Scientist: The target is a bacterial HTH merR-type domain-containing protein.

Its sequence: MYKIGEFSKITSLTIKALRYYEEQGILCPSERDKNGYRLYNDQDYERARLIALLRGLDFSIMEIRDVISNYGGEEDLSYFLKEKQAQILERIAGEKALLKKLEEALPGGSAAGIIRQEYDIVIKEIEEMIVVSTRFRGAYSDVGKYIGSLYKAAGNKSFGCPFSLYYDEEYREDADVELCVPVKGMVQASGISCRKLPGCRTISTIHKGGYDELGFAYKALLDAAYERNLQPVSPSREIYRKGPGLIFRGNPSNYVTELMIPVREMDIPMQEQKG

The starting minibinder: SLEEEVKDFMYLARGQLNNIIQYYLWRYEREGEISEELIEDFIEDLEEWLKEVKEVMEKFLRKYRKQ

Predicted structure:
């Protein structure tokens, strides 16, 4: 049995750290003496060494609690180590992607080429289709909350690509979005809309790259619409031809998004004045 | 329930697989040919999809084994 000062020395943990670990429930003294002072045993020493190992491997206190709660049962340490390894690899990939973006923004980098990205613009007639959909205010990052229930509702009738309809006439971080999955026929599901989307004439292009760069594609479409005396109307449509995976984001520079803005012949505002 | 979670995931996984297939069919229509590069890219996307499905299903298996 060791008093806290002795235990601090043999574990190379400060007394402050030992009190913190007790407070967090990951390392508690096994006993107290007749005066109420903390006493640690050899099992506590082994747990302290495990905690030190995990802290050195970038485990948080919460993660350490998970390991200790499951350690010595039916799970072994290697599962938690492999999970941490995957987490670290994901962070490395993220830092590499950030570094690449920075290099592209430097003088002579490919970011200058992104600003000059060319878009092939086409006029398309799209046909009516049946969709299952949900409408929400949010961002693309919220799609994961809704897409699963749409595929469940669609069942065997789903086809094509998921897409979003954007109803706002201006940029908003909390956009008015209708997330859609095409279906071969009408379905009924609680909390899910199923409806026909009408066909329309669109001006469209294909954007290769991250979603944060879609503004360039929208500008190209709007400029082309006005050049052709076409009036853009809501909602715009973003068709996710290639995007993130089920759990991995992948490389955003490889995403492929087809943008479509409905258009009509431009009305020439006549002498309609406030009266 | 755990069974509903697994079923919900199966629908999501199928949707993603269909999207991968649709992308390469769409890419073929635009490029006018099936190139070696298209086939290689398709294989890579399928391997990543399978890796993700396996990872999720193994987590479900562990939950069943703890019951």
């Amino acid at each position: 049995m060791y008093k806290i000062g002795e235990f601090s020395k043999i574990t190379s943990l400060t007394i402050k750290a030992l009190r913190y670990y007790e407070e967090q429930g990951i390392l508690c003294p096994s006993e107290r003496d007749k005066n109420g002072y903390r006493l640690y045993n050899d099992q506590d020493y082994e747990r302290a060494r495990l905690i030190a190992l995990l802290r050195g491997l970038d485990f948080s206190i919460m993660e350490i609690r998970d390991v200790i709660s499951n350690y010595g049962g039916e799970e072994d340490l290697s599962y938690f180590l492999k999970e941490k390894q995957a987490q670290i690899l994901e962070r490395i990939a993220g830092e590499k992607a950030l570094l690449k973006k920075l290099e592209e923004a430097l003088p002579g980098g490919s970011a200058a080429g992104i600003i000059r990205q060319e878009y092939d613009i086409v006029i398309k007639e799209i046909e009516e289709m049946i969709v299952v959909s949900t409408r929400f205010r949010g961002a693309y990052s919220d799609v994961g909350k809704y897409i699963g229930s749409l595929y469940k509702a669609a069942g065997n009738k789903s086809f094509g690509c998921p897409f979003s309809l954007y109803y706002d006439e201006e940029y908003r971080e909390d956009a008015d979005v209708e997330l859609c999955v095409p279906v071969k026929g009408m379905v009924q599901a609680s909390g899910i809309s199923c409806r026909k989307l009408p066909g329309c004439r669109t001006i469209s292009t294909i954007h290769k790259g991250g979603y944060d760069e879609l503004g360039f594609a929208y500008k190209a479409l709007l400029d082309a619409a006005y050049e052709r005396n076409l009036q853009p109307v809501s909602p715009s449509r973003e068709i996710y031809r290639k995007g993130p995976g089920l759990i991995f984001r992948g490389n955003p520079s490889n995403y492929v998004t087809e943008l479509m803005i409905p258009v009509r012949e431009m009305d020439i505002p006549m002498q309609e004045q406030k009266g | 329930s755990l069974e509903e979670e697994v079923k919900d995931f199966m629908y999501l996984a199928r949707g993603q697989l269909n999207n991968i297939i649709q992308y390469y069919l769409w890419r073929y229509e635009r490029e006018g040919e099936i190139s070696e590069e298209l086939i290689e890219d398709f294989i890579e996307d399928l391997e990543e999809w399978l890796k993700e499905v396996k990872e999720v299903m193994e987590k479900f298996l562990r939950k069943y084994r703890k019951q």

Colleague: All structures and changes in binding here are predicted rather than measured.

Scientist: What does E55->I do in the binder?

Colleague: Predicted binding is stronger. On the binder's second helix, E55 rests against target I247, and isoleucine keeps that contact while also reaching F248. A hydrophobic side chain probably suits these greasy loop residues better than a charged one. This mutant becomes the best design so far.

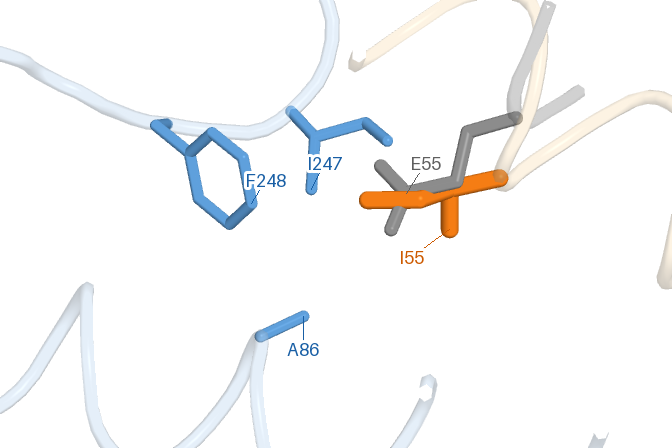
E55->I with target I247 and F248, showing the old side chain in gray, the new one in orange and target residues in blue. The close-ups each come from a single predicted structure, whose polar contacts are dashed; some don't hold up in repeat predictions, and the text doesn't count them.

Scientist: Building on that, what about G15->W in the first helix?

Colleague: The calculation disfavors it. Glycine only grazes target Y151, whereas tryptophan hydrogen-bonds to it and lies against both it and P162. But binder Y11, R14 and N18 lose contacts with target G155, N156 and G160, respectively. The large ring may push its neighbors off the target. G15 stays.

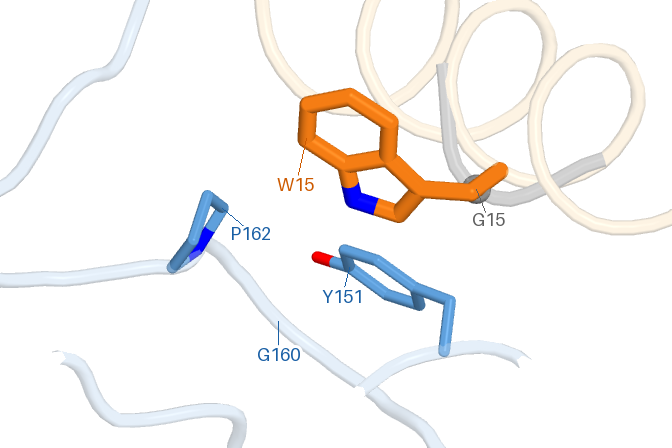
G15->W with target Y151, G160 and P162.

Scientist: And Q16->F, next door?

Colleague: The predicted effect is positive. Glutamine touches target L246 and hydrogen-bonds to the P244 backbone. Phenylalanine gives up that bond but nestles against target Y151, G245 and L246. Covering that surface apparently outweighs both the lost bond and another lost between binder N18 and the target G160 backbone. F16 is carried forward with I55.

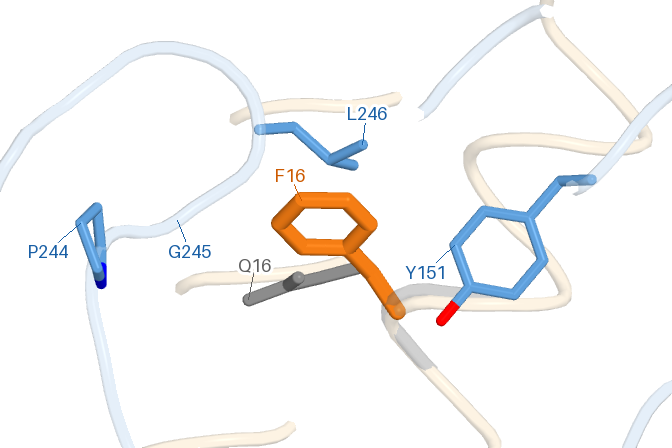
Q16->F with target Y151, P244, G245 and L246.

Scientist: How does N19->Y/W49->M fare?

Colleague: It weakens predicted binding. On the first helix, N19 hydrogen-bonds to the target Y240 backbone, while tyrosine bonds to the G243 backbone and contacts P162, R241 and K242. On the second, methionine sits against target L246, which W49 only brushes. Meanwhile, binder F9 loses target L246 and binder F16 loses target Y151. Those losses may matter, but neither mutation can be blamed alone, and neither is kept.

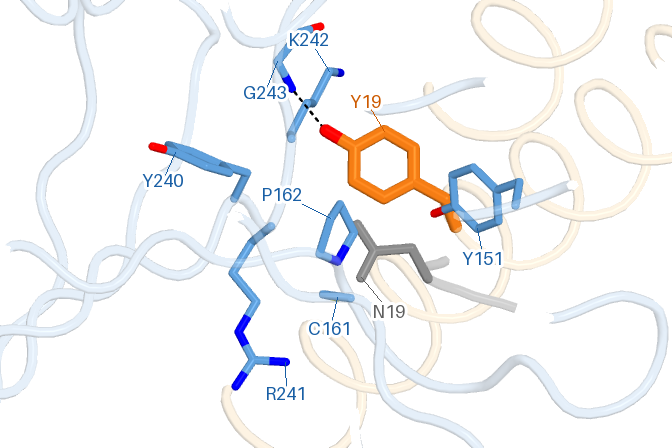
N19->Y with target P162, Y240, R241, K242 and G243.

Scientist: What happens with D8->H?

Colleague: Predicted binding is about the same. Near the start of the first helix, D8 forms a salt bridge with target K152, and histidine trades it for contact with G148. Binder R14 also gains contact with target G155, and binder N18 regains its bond to the G160 backbone, which might compensate. The best design so far keeps D8.

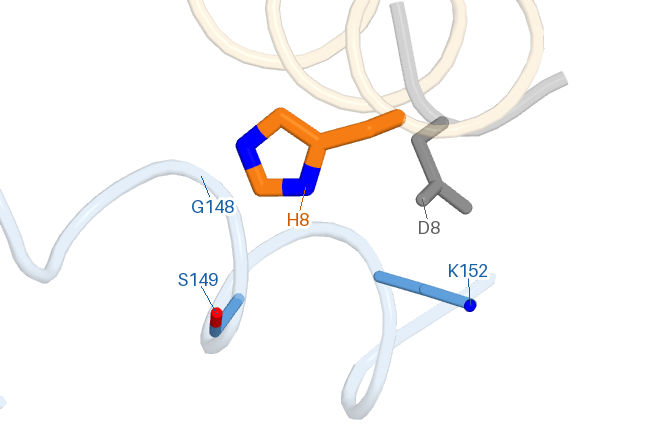
D8->H with target G148, S149 and K152.

Scientist: What about G15->M?

Colleague: Its predicted effect is negative. Methionine makes fuller contact with target Y151 than glycine does, but binder F16 loses that same residue, and binder Y11 and R14 lose target G155 and N156. As with tryptophan, added bulk here seems to cost the neighbors their fit, so glycine remains.

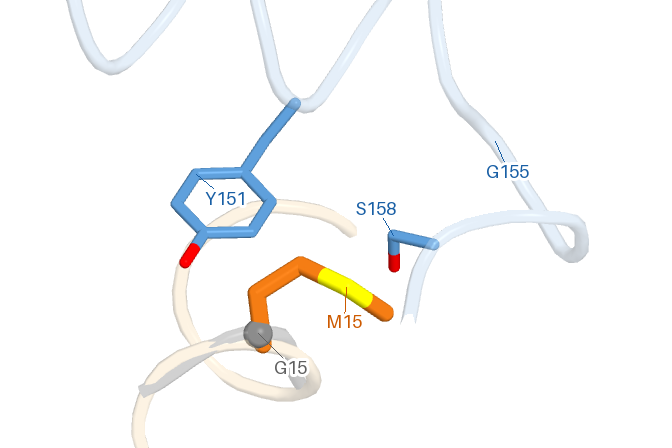
G15->M with target Y151, G155 and S158, the old binder overlaid on the new pose.

Scientist: And Y11->T?

Colleague: The calculation shows no clear preference. In the best design so far, this first-helix tyrosine leans on target G155, while threonine touches Y151 instead. The aromatic ring appears dispensable, but with nothing gained, Y11 stays.

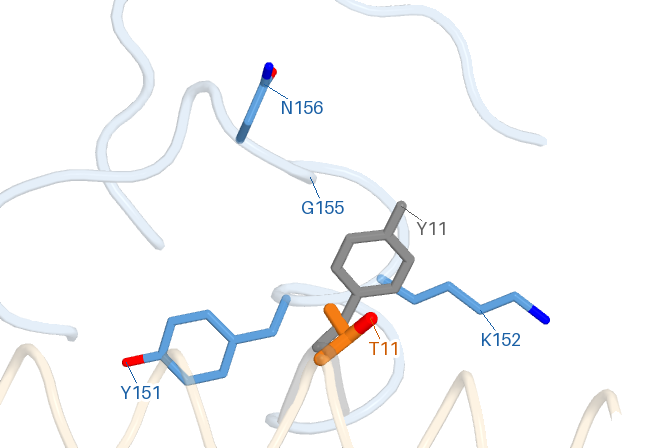
Y11->T with target Y151, K152, G155 and N156.

Scientist: What comes of G15->T/E52->I?

Colleague: Predicted binding is far weaker. From the second helix, E52 lies along target G245 through F248 and hydrogen-bonds to the backbone of L246, I247 and F248. Isoleucine still touches L246 and I247, but its side chain cannot make those bonds. Threonine settles against target Y151, to which binder N19 gains a hydrogen bond. Binder D8 loses contact with target K152, and binder Y11 and R14 lose interactions with target G155. Both helices seem disturbed, though this pair cannot tell us each mutation's share. Both are dropped.

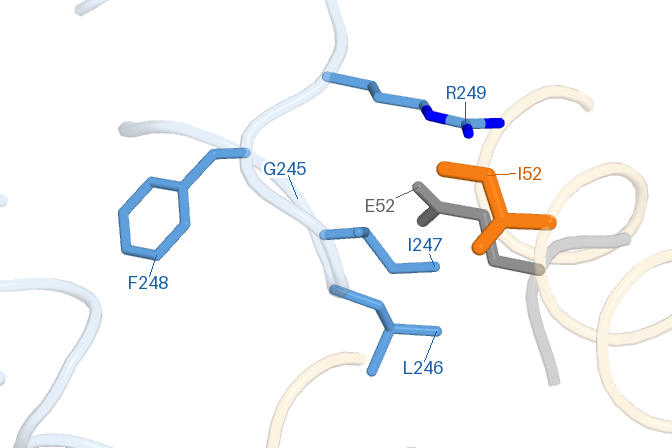
E52->I with the target stretch from G245 to R249.

Scientist: How about N18->Q/Q22->S?

Colleague: This first-helix pair is favored by the calculation. N18 scarcely reaches target S158. Glutamine, one carbon longer, contacts S158 and F159 and hydrogen-bonds to S158 and the backbone of F159 and G160. Serine at binder position 22 keeps the existing contact with target G160. The extra reach at 18 is a plausible explanation, but the mutations are not separated. Both join the best design so far.

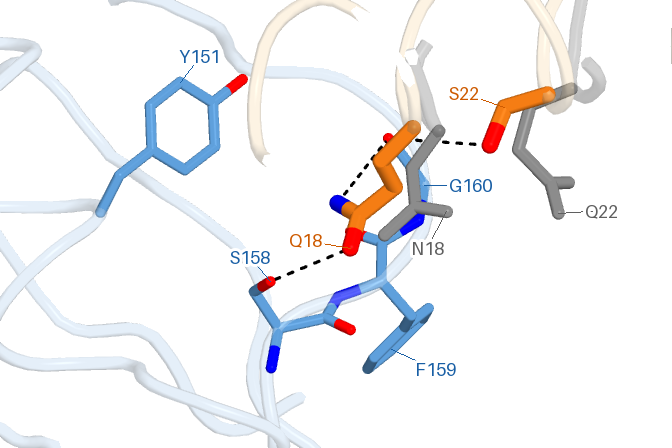
N18->Q/Q22->S with target Y151, S158, F159 and G160.

Scientist: From there, what does Q18->T/W26->S do?

Colleague: Binding is predicted to be weaker. Threonine touches target F159 but lacks glutamine's hydrogen bonds to that loop. Farther along the first helix, W26 covers target strand residues I206, R241 and V256, while serine merely skims R241. Binder R30 also loses target I206, and binder Y11 loses target K152. New interactions of binder L12 with target Y151 and binder R14 with the target S158 backbone apparently fall short of compensating. Either mutation could be responsible, and Q18 and W26 stay.

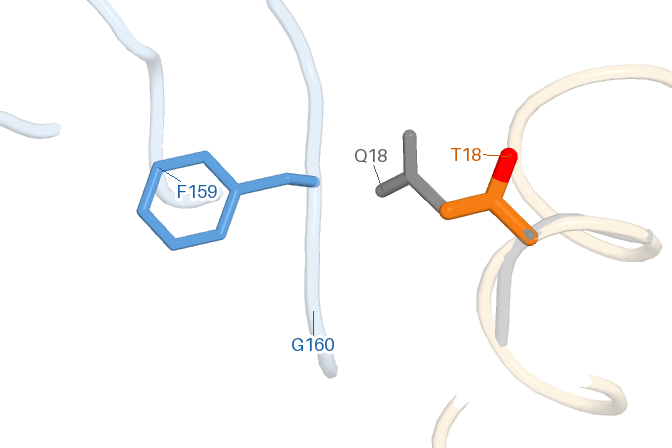
Q18->T with target F159 and G160, the old binder overlaid on the new pose.

Scientist: And F16->E?

Colleague: That mutant is disfavored by the calculation. Glutamate retains contact with target L246 but loses the ring's contacts with Y151 and G245. Like glutamine, it probably suits this largely nonpolar patch less well, and its charge may be costly to bury. F16 is retained.

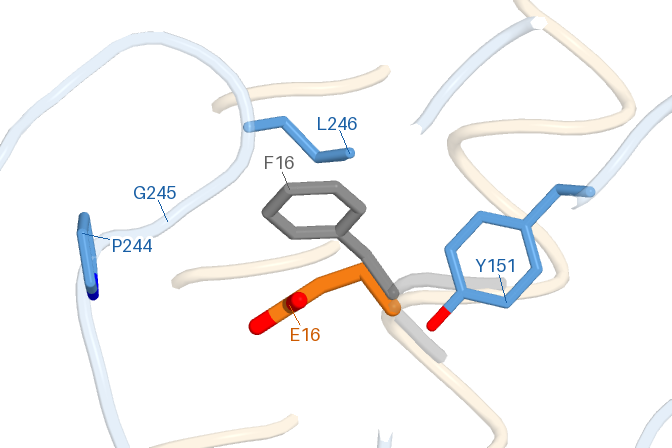
F16->E with target Y151, P244, G245 and L246.

Scientist: What is the effect of E48->Q?

Colleague: It is roughly neutral in the prediction. E48, on the second helix, has no consistent target contact, and glutamine only just reaches target F248. The charge probably matters little at this fringe of the interface. E48 stays.

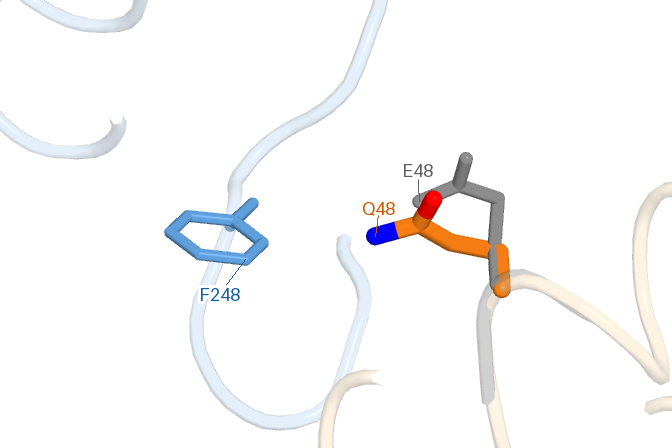
E48->Q with target F248, the old binder overlaid on the new pose.

Scientist: How does R14->L compare?

Colleague: Predicted binding hardly changes. On the first helix, arginine hydrogen-bonds to the target G155 backbone and rests against N156, whereas leucine only grazes them. Binder Q18 also loses its close fit against target S158 and F159 and its bond to the F159 backbone. The contacts don't explain why this costs so little. R14 is kept.

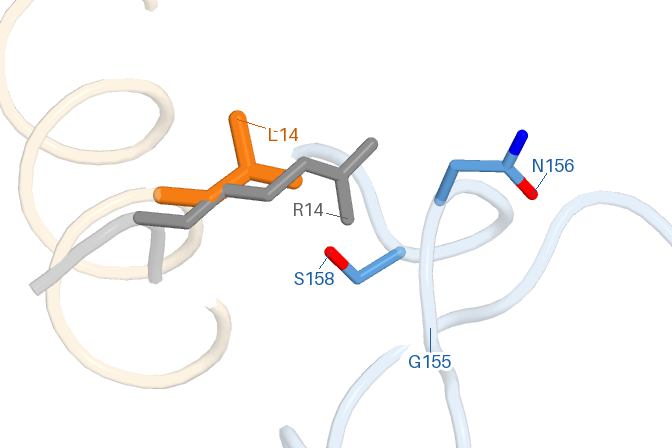
R14->L with target G155, N156 and S158.

Scientist: What about E52->I by itself?

Colleague: The predicted effect is negative. Isoleucine lies against target L246, I247 and F248, but glutamate's hydrogen bonds to their backbone disappear, along with its G245 contact. Binder I55 also loses target I247 and F248. The carboxylate likely anchors this loop through its backbone NH groups, which a hydrophobic side chain cannot do. The drop is smaller than with G15->T/E52->I, hinting that threonine adds harm, although the two mutants have different parents. E52 stays.

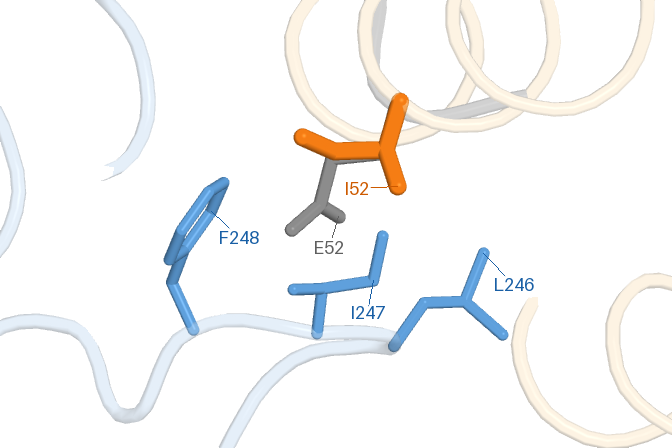
E52->I with target L246, I247 and F248, the old binder overlaid on the new pose.

Scientist: And V53->M?

Colleague: The calculation puts it about level with the best design so far. At this second-helix position, both side chains make only glancing contact with target L246. Elsewhere, binder A13 gains target L246 and binder R62 gains target D76 and Y79, without evident benefit. V53 remains.

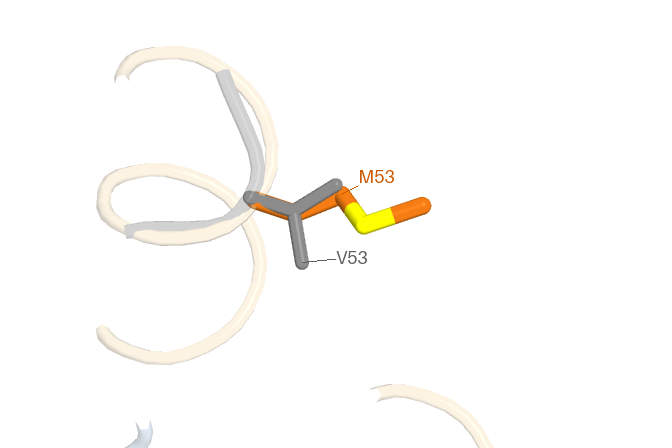
V53->M with the old binder overlaid on the new pose and no target residue near enough to draw.

Scientist: Which design is best overall?

Colleague: The one carrying Q16->F/N18->Q/Q22->S/E55->I. Its predicted binding is far stronger than the starting design's, and its interface is modelled with confidence.

Its sequence: SLEEEVKDFMYLARGFLQNIISYYLWRYEREGEISEELIEDFIEDLEEWLKEVKIVMEKFLRKYRKQ

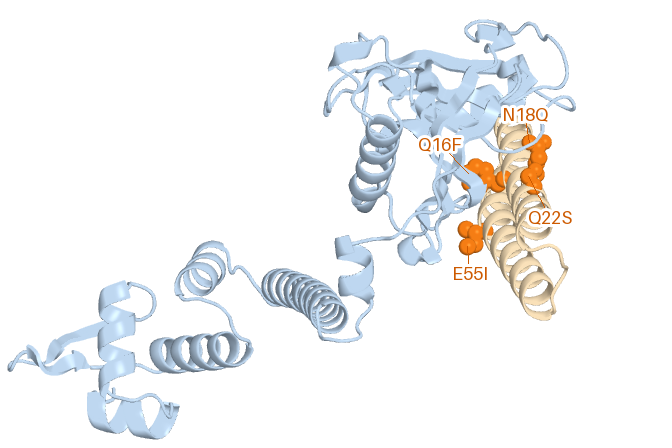
The whole final complex, with the target pale blue, the binder pale orange and side chains that differ from the start as orange spheres.

Scientist: So what does this target want from a binder?

Colleague: The predictions favor hydrophobic side chains around the target's G245 to F248 loop: phenylalanine at binder position 16, spanning target Y151 and L246, and isoleucine at 55, against I247 and F248. That loop's backbone also seems to need a hydrogen-bond acceptor, supplied by binder E52.

On the first helix, they favor Q18 with S22 along target S158 to G160, and the large ring of W26 over the target strands, though that evidence comes from paired mutations. Binder F9, L12, Y23 and D45 also make contacts but are never varied. Positions 8, 11, 14, 48 and 53 each tolerate the one substitution tried.

The predictions argue against bulk at binder G15, glutamine or glutamate at 16, isoleucine at 52, and the pairs N19->Y/W49->M and Q18->T/W26->S. A side chain that gains contacts of its own can still weaken predicted binding, so check what its neighbors lose.